A binder for this helix-turn-helix transcriptional regulator from Alphaproteobacteria faced a problem of mixed chemistry: it had to cover leucine and phenylalanine side chains while accommodating the charged groups around them.

Target sequence: MGDVTELMERFGGLVARHRKRMGMTQVALSEACGISVDMIVRIEGGGTGVRFPNIQHLADALQVDPAELFTSEVPSGKLARSSLNQLTTRLAALSDAELHLVSQLIDVALKFRR

Starting binder: SDKEELIEEMERLAERVYDAMWAIVEKSPKNPEQRKRLRDVFFDVFALIFLLLSLFRRRAREARERQ

In silico complex, binder last:
């Protein structure tokens, strides 16, 4: 199947891993993030995608940065170089206005490091 | 405040990018290797976007506390 199933399975596995690390049941996670327990079960099993606002709700409940729901290895301030090349290709699919705002995000974040 | 409004704009843009990237992944490449690469790019992009958002939120909070 050439659909998004592998995406959903990978994301759900990361959610389940963080939940188990916290010692939470699926019901407890449901209550902490405001997502129904049926939906938590589907998300962890890779049966559905997650809407963007619920990513932050999950991260808050799991006490992780949302980035940790997209990588099992939190970057040590760097991305693999091959992944960076692929990122550049995918960013090229954005509109010019969207790409400009992403660029401004990066610029402002770099200034805030000082 | 201006910083809070900027963060809200960044969040709206991040959501639009998320929806667009999801649509691109749904147009799966025929080649399984290319499909794996697309999936990896999706996760790398959003790990970066969320790290940037976290940095902005942290710095905005710290600036407010210093005042």
């Amino acid at each position: 199947m050439g659909d998004v199933t592998e995406l959903m399975e990978r994301f759900g596995g990361l959610v389940a891993r963080h939940r188990k690390r916290m010692g939470m049941t699926q019901v407890a996670l449901s209550e902490a993030c405001g997502i129904s327990v049926d939906m938590i079960v589907r998300i962890e099993g890779g049966g559905t995608g997650v809407r963007f606002p619920n990513i932050q709700h999950l991260a808050d409940a799991l006490q992780v940065d949302p980035a940790e729901l997209f990588t099992s290895e939190v970057p040590s301030g760097k991305l693999a170089r091959s992944s960076l090349n692929q990122l550049t290709t995918r960013l090229a699919a954005l509109s010019d206005a969207e790409l400009h705002l992403v660029s401004q995000l990066i610029d402002v974040a770099l200034k805030f490091r000082r | 405040s201006d910083k809070e409004e900027l963060i809200e704009e960044m969040e709206r843009l991040a959501e639009r990018v998320y929806d667009a990237m999801w649509a691109i992944v749904e147009k799966s490449p025929k080649n399984p290797e290319q499909r794996k690469r697309l999936r990896d790019v999706f996760f790398d992009v959003f790990a970066l976007i969320f790290l940037l958002l976290s940095l902005f939120r942290r710095r905005a909070r710290e600036a407010r506390e210093r005042q």

The binder was a 67-residue miniprotein with two helices. Its Tyr18 and Phe50 lay against target Phe52 and Ile55, its Trp22 and Phe43 met target Leu7, and its Arg39 and Asp40 formed salt bridges with target Glu6 and Arg10. All structures and binding outcomes here were computed, and none was measured.

## Variant 1: M10F

The M10F substitution boosted predicted affinity for the target. In the binder's first helix, Met10 had found no lasting partner, whereas Phe10 rested on target Leu105 and Val108. A broad, rigid ring probably covered this nonpolar surface better than a flexible chain. Binder Leu6, Leu13 and Val17 also gained contacts, with target Phe112, Leu105 and Leu101 respectively. This variant became the current lead.

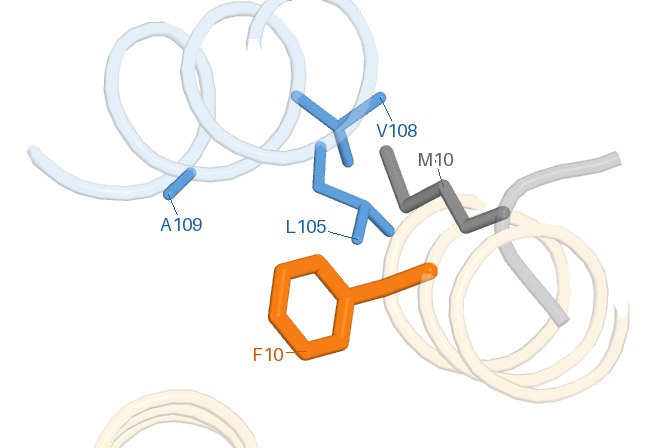
M10F beside target Leu105, Val108 and Ala109, with the old side chain in gray, the new one in orange and target residues in blue. Dashes in these pictures mark polar contacts in a single prediction; the text follows the consensus of the predictions, so the two can differ.

## Variant 2: V41Y

What V41Y did was reduce predicted binding. Val41, in the second helix, had touched target Arg90 and Leu94, but tyrosine kept no consistent contact. The ring may have been too large for the space that valine occupied, and the substitution was dropped.

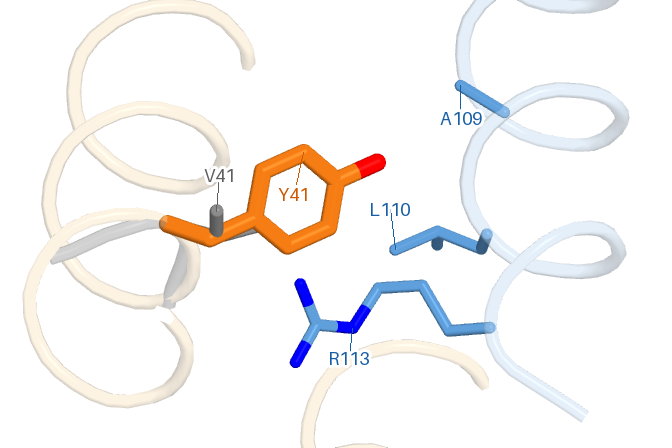
V41Y near target Ala109, Leu110 and Arg113, with the old binder superimposed on the new pose.

## Variant 3: L51A

With L51A, modelled binding went down. Leu51 had reached from the second helix to target Ala67 and Pro75, while alanine only grazed target Asp65 and Ala67. Lost nonpolar contact may have mattered in this particular lead, which kept its leucine.

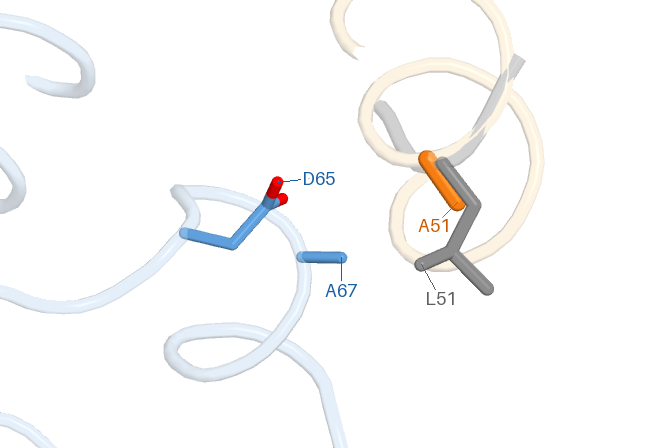
L51A near target Asp65 and Ala67, with the old binder superimposed on the new pose.

## Variant 4: V25A

V25A amounted to a loss for predicted binding. The branched valine, late in the first helix, had fitted against target Val4 and Leu7, and a methyl group seemed too short to replace it. New contacts elsewhere, including a salt bridge from binder Arg39 to target Asp3, did not make up the difference.

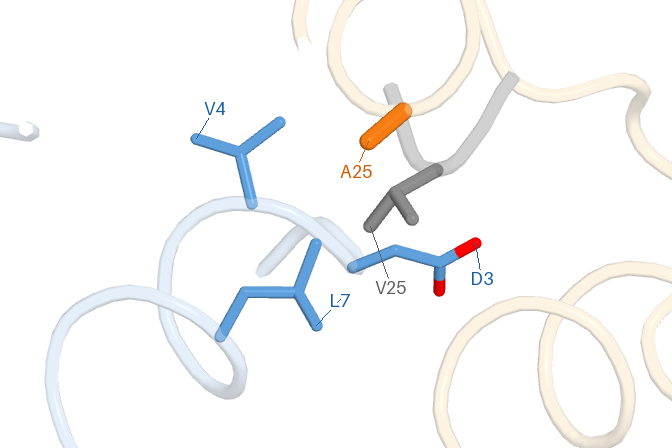
V25A beside target Asp3, Val4 and Leu7.

## Variant 5: K3Y + V45I

As a result of K3Y + V45I, computed affinity decreased sharply. Binder Lys3 had lain against target Phe112, and binder Val45 had brushed target Leu87 and Leu91. The variant could not be placed reliably on the target, so its contacts offered no explanation and neither substitution could be singled out.

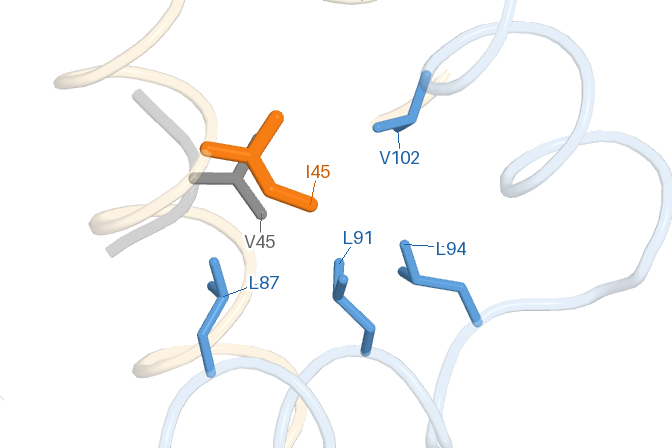
V45I near target Leu87, Leu91, Leu94 and Val102.

## Variant 6: L6Y + I49L

Introducing L6Y + I49L greatly decreased the binder's predicted affinity. Tyr6 preserved the contact that Leu6 had made with target Phe112. In the second helix, Ile49 had met target Leu105, whereas Leu49 only skimmed target Phe52. These modest differences did not account well for so large a loss.

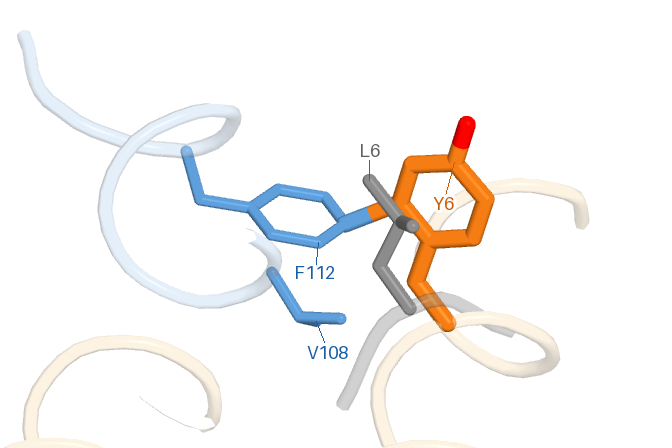
L6Y beside target Val108 and Phe112.

## Variant 7: A14V + Y18W + L52K

The A14V + Y18W + L52K combination severely compromised predicted affinity, and no trustworthy binding arrangement emerged. Binder Ala14 and Tyr18 had both adjoined target Phe52, with Tyr18 also hydrogen-bonded to the backbone of target Val50. Binder Leu52 had lightly touched target Ala109. Crowding, loss of the tyrosine hydroxyl and a new charge near nonpolar surface were all possible causes.

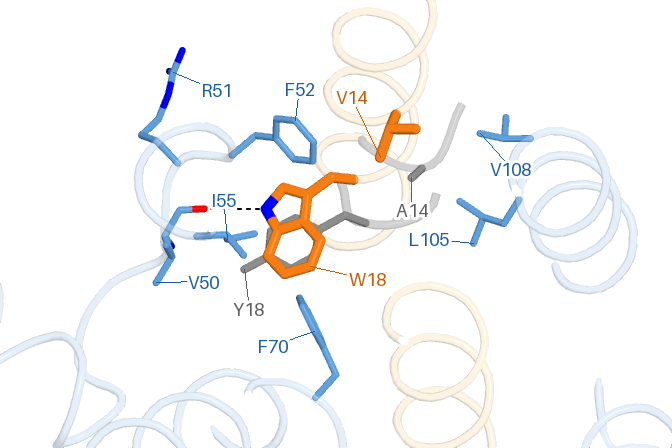
Y18W + A14V among target Val50, Arg51, Phe52, Ile55 and Phe70.

## Variant 8: R35E + R39I

The effect of R35E + R39I was to boost predicted binding, although both of these second-helix arginines gave up salt bridges. Glu35 now placed a like charge beside target Asp3, the former partner of Arg35. Ile39 could not pair with target Glu6 but still lay against it and target Leu7. A compact hydrocarbon may have suited that leucine better, though this variant could not separate the substitutions. Both entered the current lead.

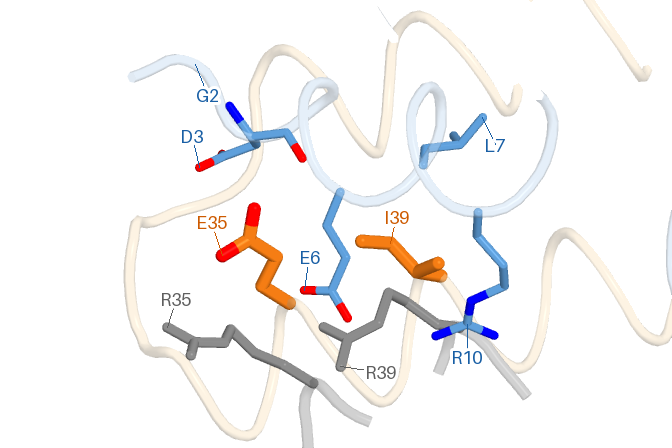
R39I + R35E beside target Asp3, Glu6, Leu7 and Arg10.

## Variant 9: F42L + L48F + F56Y

For F42L + L48F + F56Y, all in the second helix, expected binding went far down. Leu42 lost the contact that phenylalanine had made with target Leu7, and Tyr56 lost those with target Ala109 and Phe112. Phe48 still met target Leu87. The binder also shifted, and its Lys3, Leu6 and Ile7 left target Phe112, suggesting a disturbance of the overall fit.

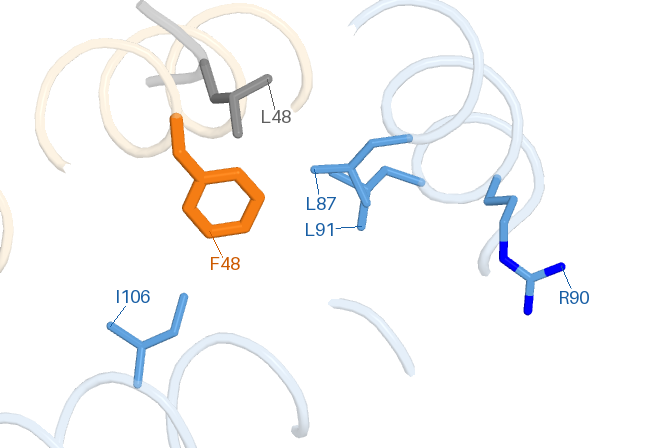
L48F near target Leu87, Arg90, Leu91 and Ile106.

## Variant 10: V17L + I24R + V41A

V17L + I24R + V41A proved a gain for modelled binding. Leu17 kept valine's contact with target Leu101 and extended to target Glu98. Where Ile24 had been unengaged, Arg24 formed a salt bridge with Glu98, hydrogen-bonded to the backbone of target Ala93 and lay along target Ser95. Ala41 touched target Arg90, whereas valine had met Leu94.

Arginine's long reach and positive charge plausibly suited this polar border, but the credit belonged to the set. All three substitutions passed into the current lead.

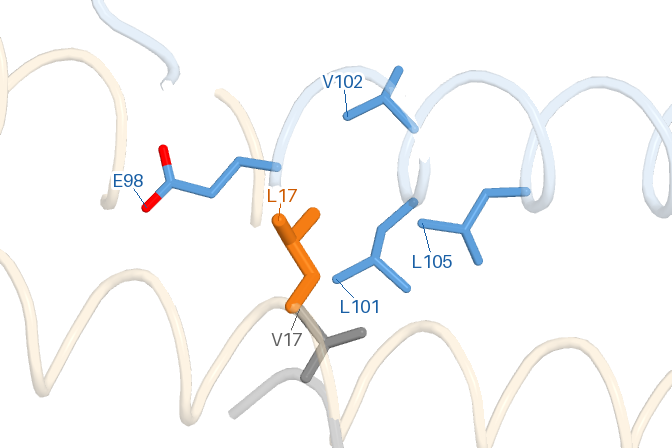
V17L beside target Glu98, Leu101, Val102 and Leu105.

## Variant 11: E15K + W22Y + L51S

After E15K + W22Y + L51S, predicted affinity held, and the lead was retained. Binder position 15 met target Phe52 with either charge. Tyr22 kept tryptophan's contact with target Leu7, trading Met8 and Gly49 for Val4. Ser51 only grazed target Ala67 and Pro75, so Leu51 seemed less important here than in variant 3, unless the other substitutions compensated.

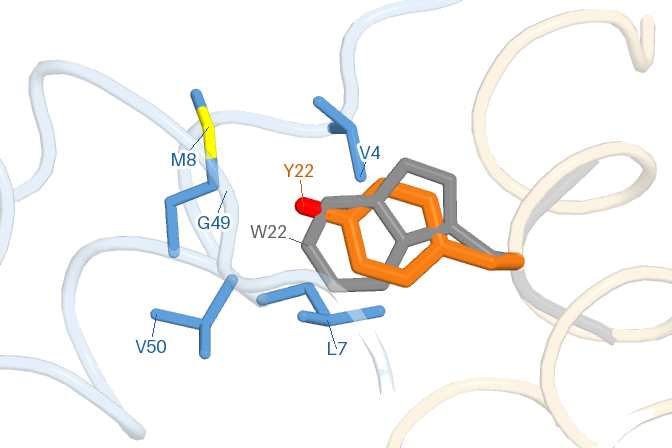
W22Y among target Val4, Leu7, Met8, Gly49 and Val50.

## Variant 12: E35R

Introducing E35R left computed affinity essentially unchanged. Glu35 had hydrogen-bonded to the backbone of target Asp3 while sitting near the like charges of Asp3 and Glu6. The restored arginine made only glancing contact with them. This indifference pointed to R39I as the likelier source of the gain in variant 8. Glu35 stayed.

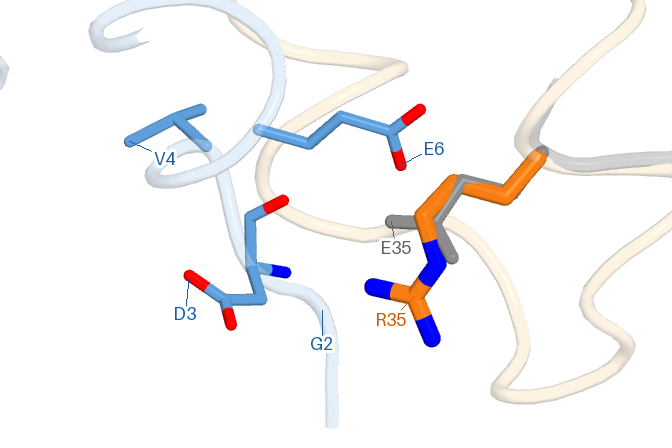
E35R beside target Gly2, Asp3, Val4 and Glu6.

## Variant 13: P29K

The P29K substitution spared predicted affinity and was not adopted. Pro29, in the loop between the binder's helices, had no regular partner. Lysine merely brushed target Met1 and Asp3, probably too loosely for its charge to count.

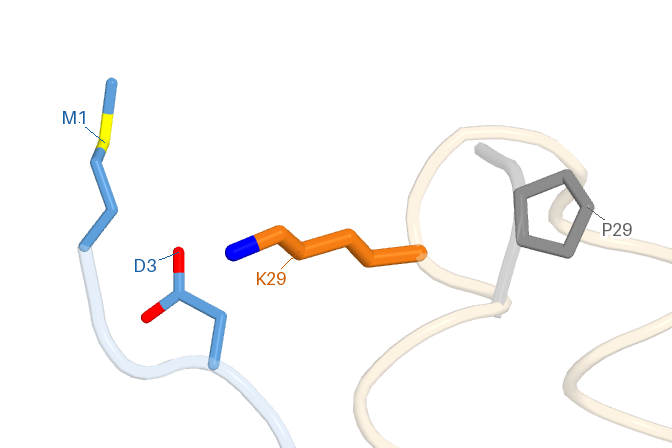
P29K near target Met1 and Asp3, with the old binder superimposed on the new pose.

## Variant 14: L17A + F56A

What L17A + F56A did was weaken modelled binding. Ala17 retained target Leu101 but lost Glu98, while Ala56 retained target Phe112 but lost Ala109. Removing nonpolar bulk from both binder helices probably thinned the interface despite new contacts elsewhere, though the cost could not be divided between them.

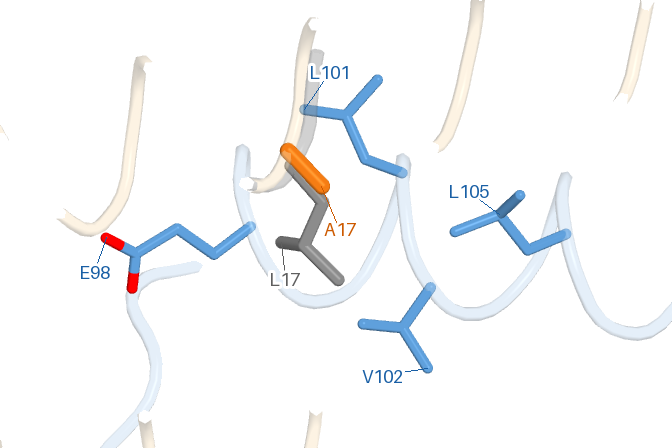
L17A beside target Glu98, Leu101, Val102 and Leu105.

## Variant 15: I49V + L51A

With I49V + L51A, predicted binding stayed put, as did the lead. Binder position 49 was marginal to target Leu105 with either side chain. Ala51 again surrendered leucine's hold on target Ala67 and Pro75, this time without a net penalty. The value of Leu51 apparently depended on the rest of the binder.

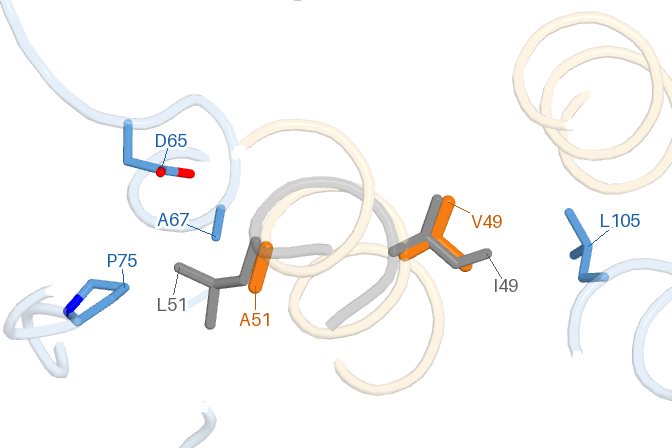
L51A + I49V near target Asp65, Ala67, Pro75 and Leu105.

## Variant 16: E26Q

E26Q was a non-event for expected binding and was set aside. Glu26, near the end of the first helix, had touched target Val4, and glutamine did not maintain that contact. Neither the contact nor the charge seemed to contribute much.

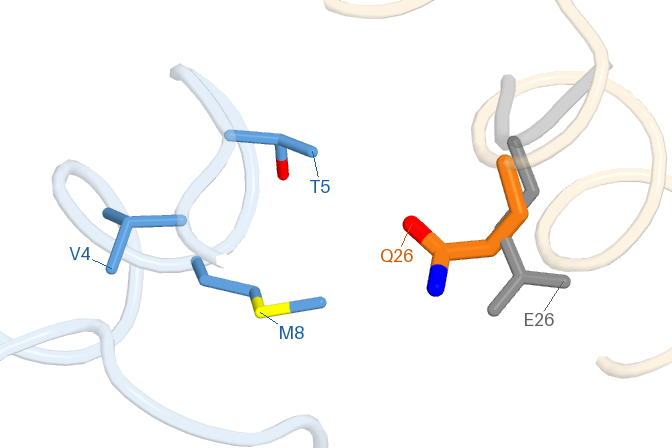
E26Q near target Val4, Thr5 and Met8.

## Variant 17: R16E + E35A

Following R16E + E35A, computed affinity held, and the lead stood. Binder position 16 still met target Leu101 after the charge reversal, presumably through the hydrocarbon part of its side chain. Ala35 still touched target Asp3, shedding both the hydrogen bond and the like-charge pairing, whose effects may have been small or offsetting.

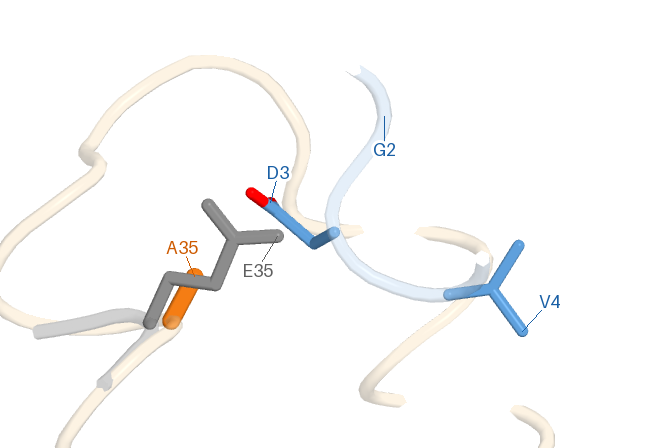
E35A beside target Gly2, Asp3 and Val4.

## Variant 18: K30R

Introducing K30R made no appreciable difference to predicted affinity. In the binder's loop, Lys30 had scarcely reached target Met1, and arginine found no lasting partner, as might be expected at the fringe of an interface. Lysine was kept.

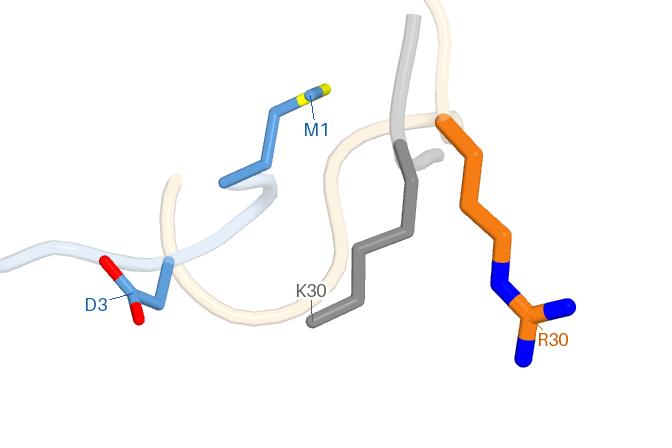
K30R near target Met1 and Asp3.

## Variant 19: F43V + F56S + R59D

The F43V + F56S + R59D combination compromised predicted affinity. Binder Phe43 had spanned target Leu7, Arg10, Phe11 and Phe70, of which valine reached only Phe70. Ser56 lost target Ala109, and Asp59 lost arginine's contact with target Phe112. Smaller side chains along the second helix probably left nonpolar surface uncovered, but no single substitution could be blamed.

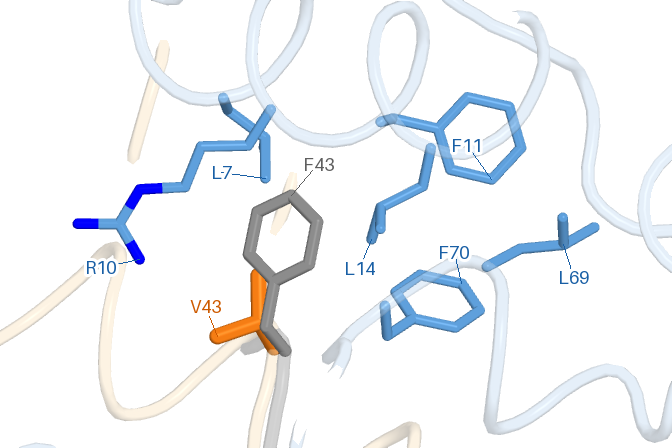
F43V among target Leu7, Arg10, Phe11, Leu14, Leu69 and Phe70.

## What the target favored

The best design overall was variant 10, which carried M10F + V17L + I24R + R35E + R39I + V41A. It had a confidently modelled interface and was predicted to bind far better than the starting design.

Final binder: SDKEELIEEFERLAERLYDAMWARVEKSPKNPEQEKRLIDAFFDVFALIFLLLSLFRRRAREARERQ

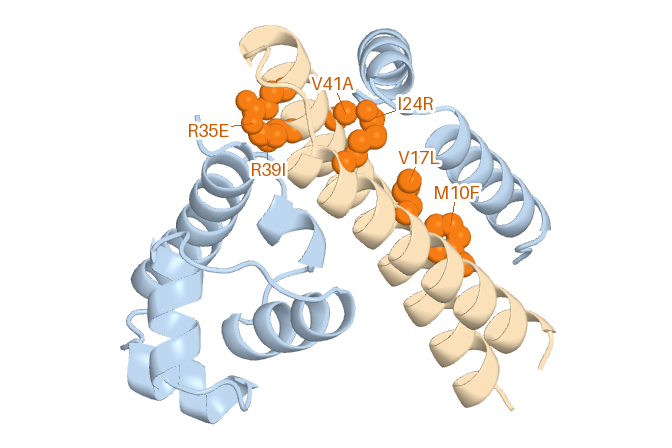
The final complex, with the target in pale blue, the binder in pale orange and side chains that differ from the start as orange spheres.

The predictions favored broad nonpolar coverage. Along the target's last helix and tail, from Leu101 to Phe112, binder Phe10 gave the clearest individual gain, accompanied by Leu17 and Phe56. Around target Val4 and Leu7, the preferred binder residues were branched Val25 and Ile39, with aromatic rings at 22, 42 and 43. Binder Tyr18, Phe46 and Phe50 covered target Phe52 and Phe70, although their separate contributions were not tested.

Charge was favored where it had a definite partner, as with binder Arg24 at target Glu98, Asp40 at target Arg10 and Asp44 at target Arg90. Binder positions 15, 16, 26, 29, 30 and 35 tolerated the substitutions tried, and the need for leucine at 51 varied with context.

The predictions argued against a bulky ring at binder position 41 and against trimming Val25. On the weaker evidence of combined substitutions, they also discouraged enlarging Ala14 and Tyr18 beside target Phe52, or shrinking the large nonpolar side chains at binder positions 17, 42, 43 and 56.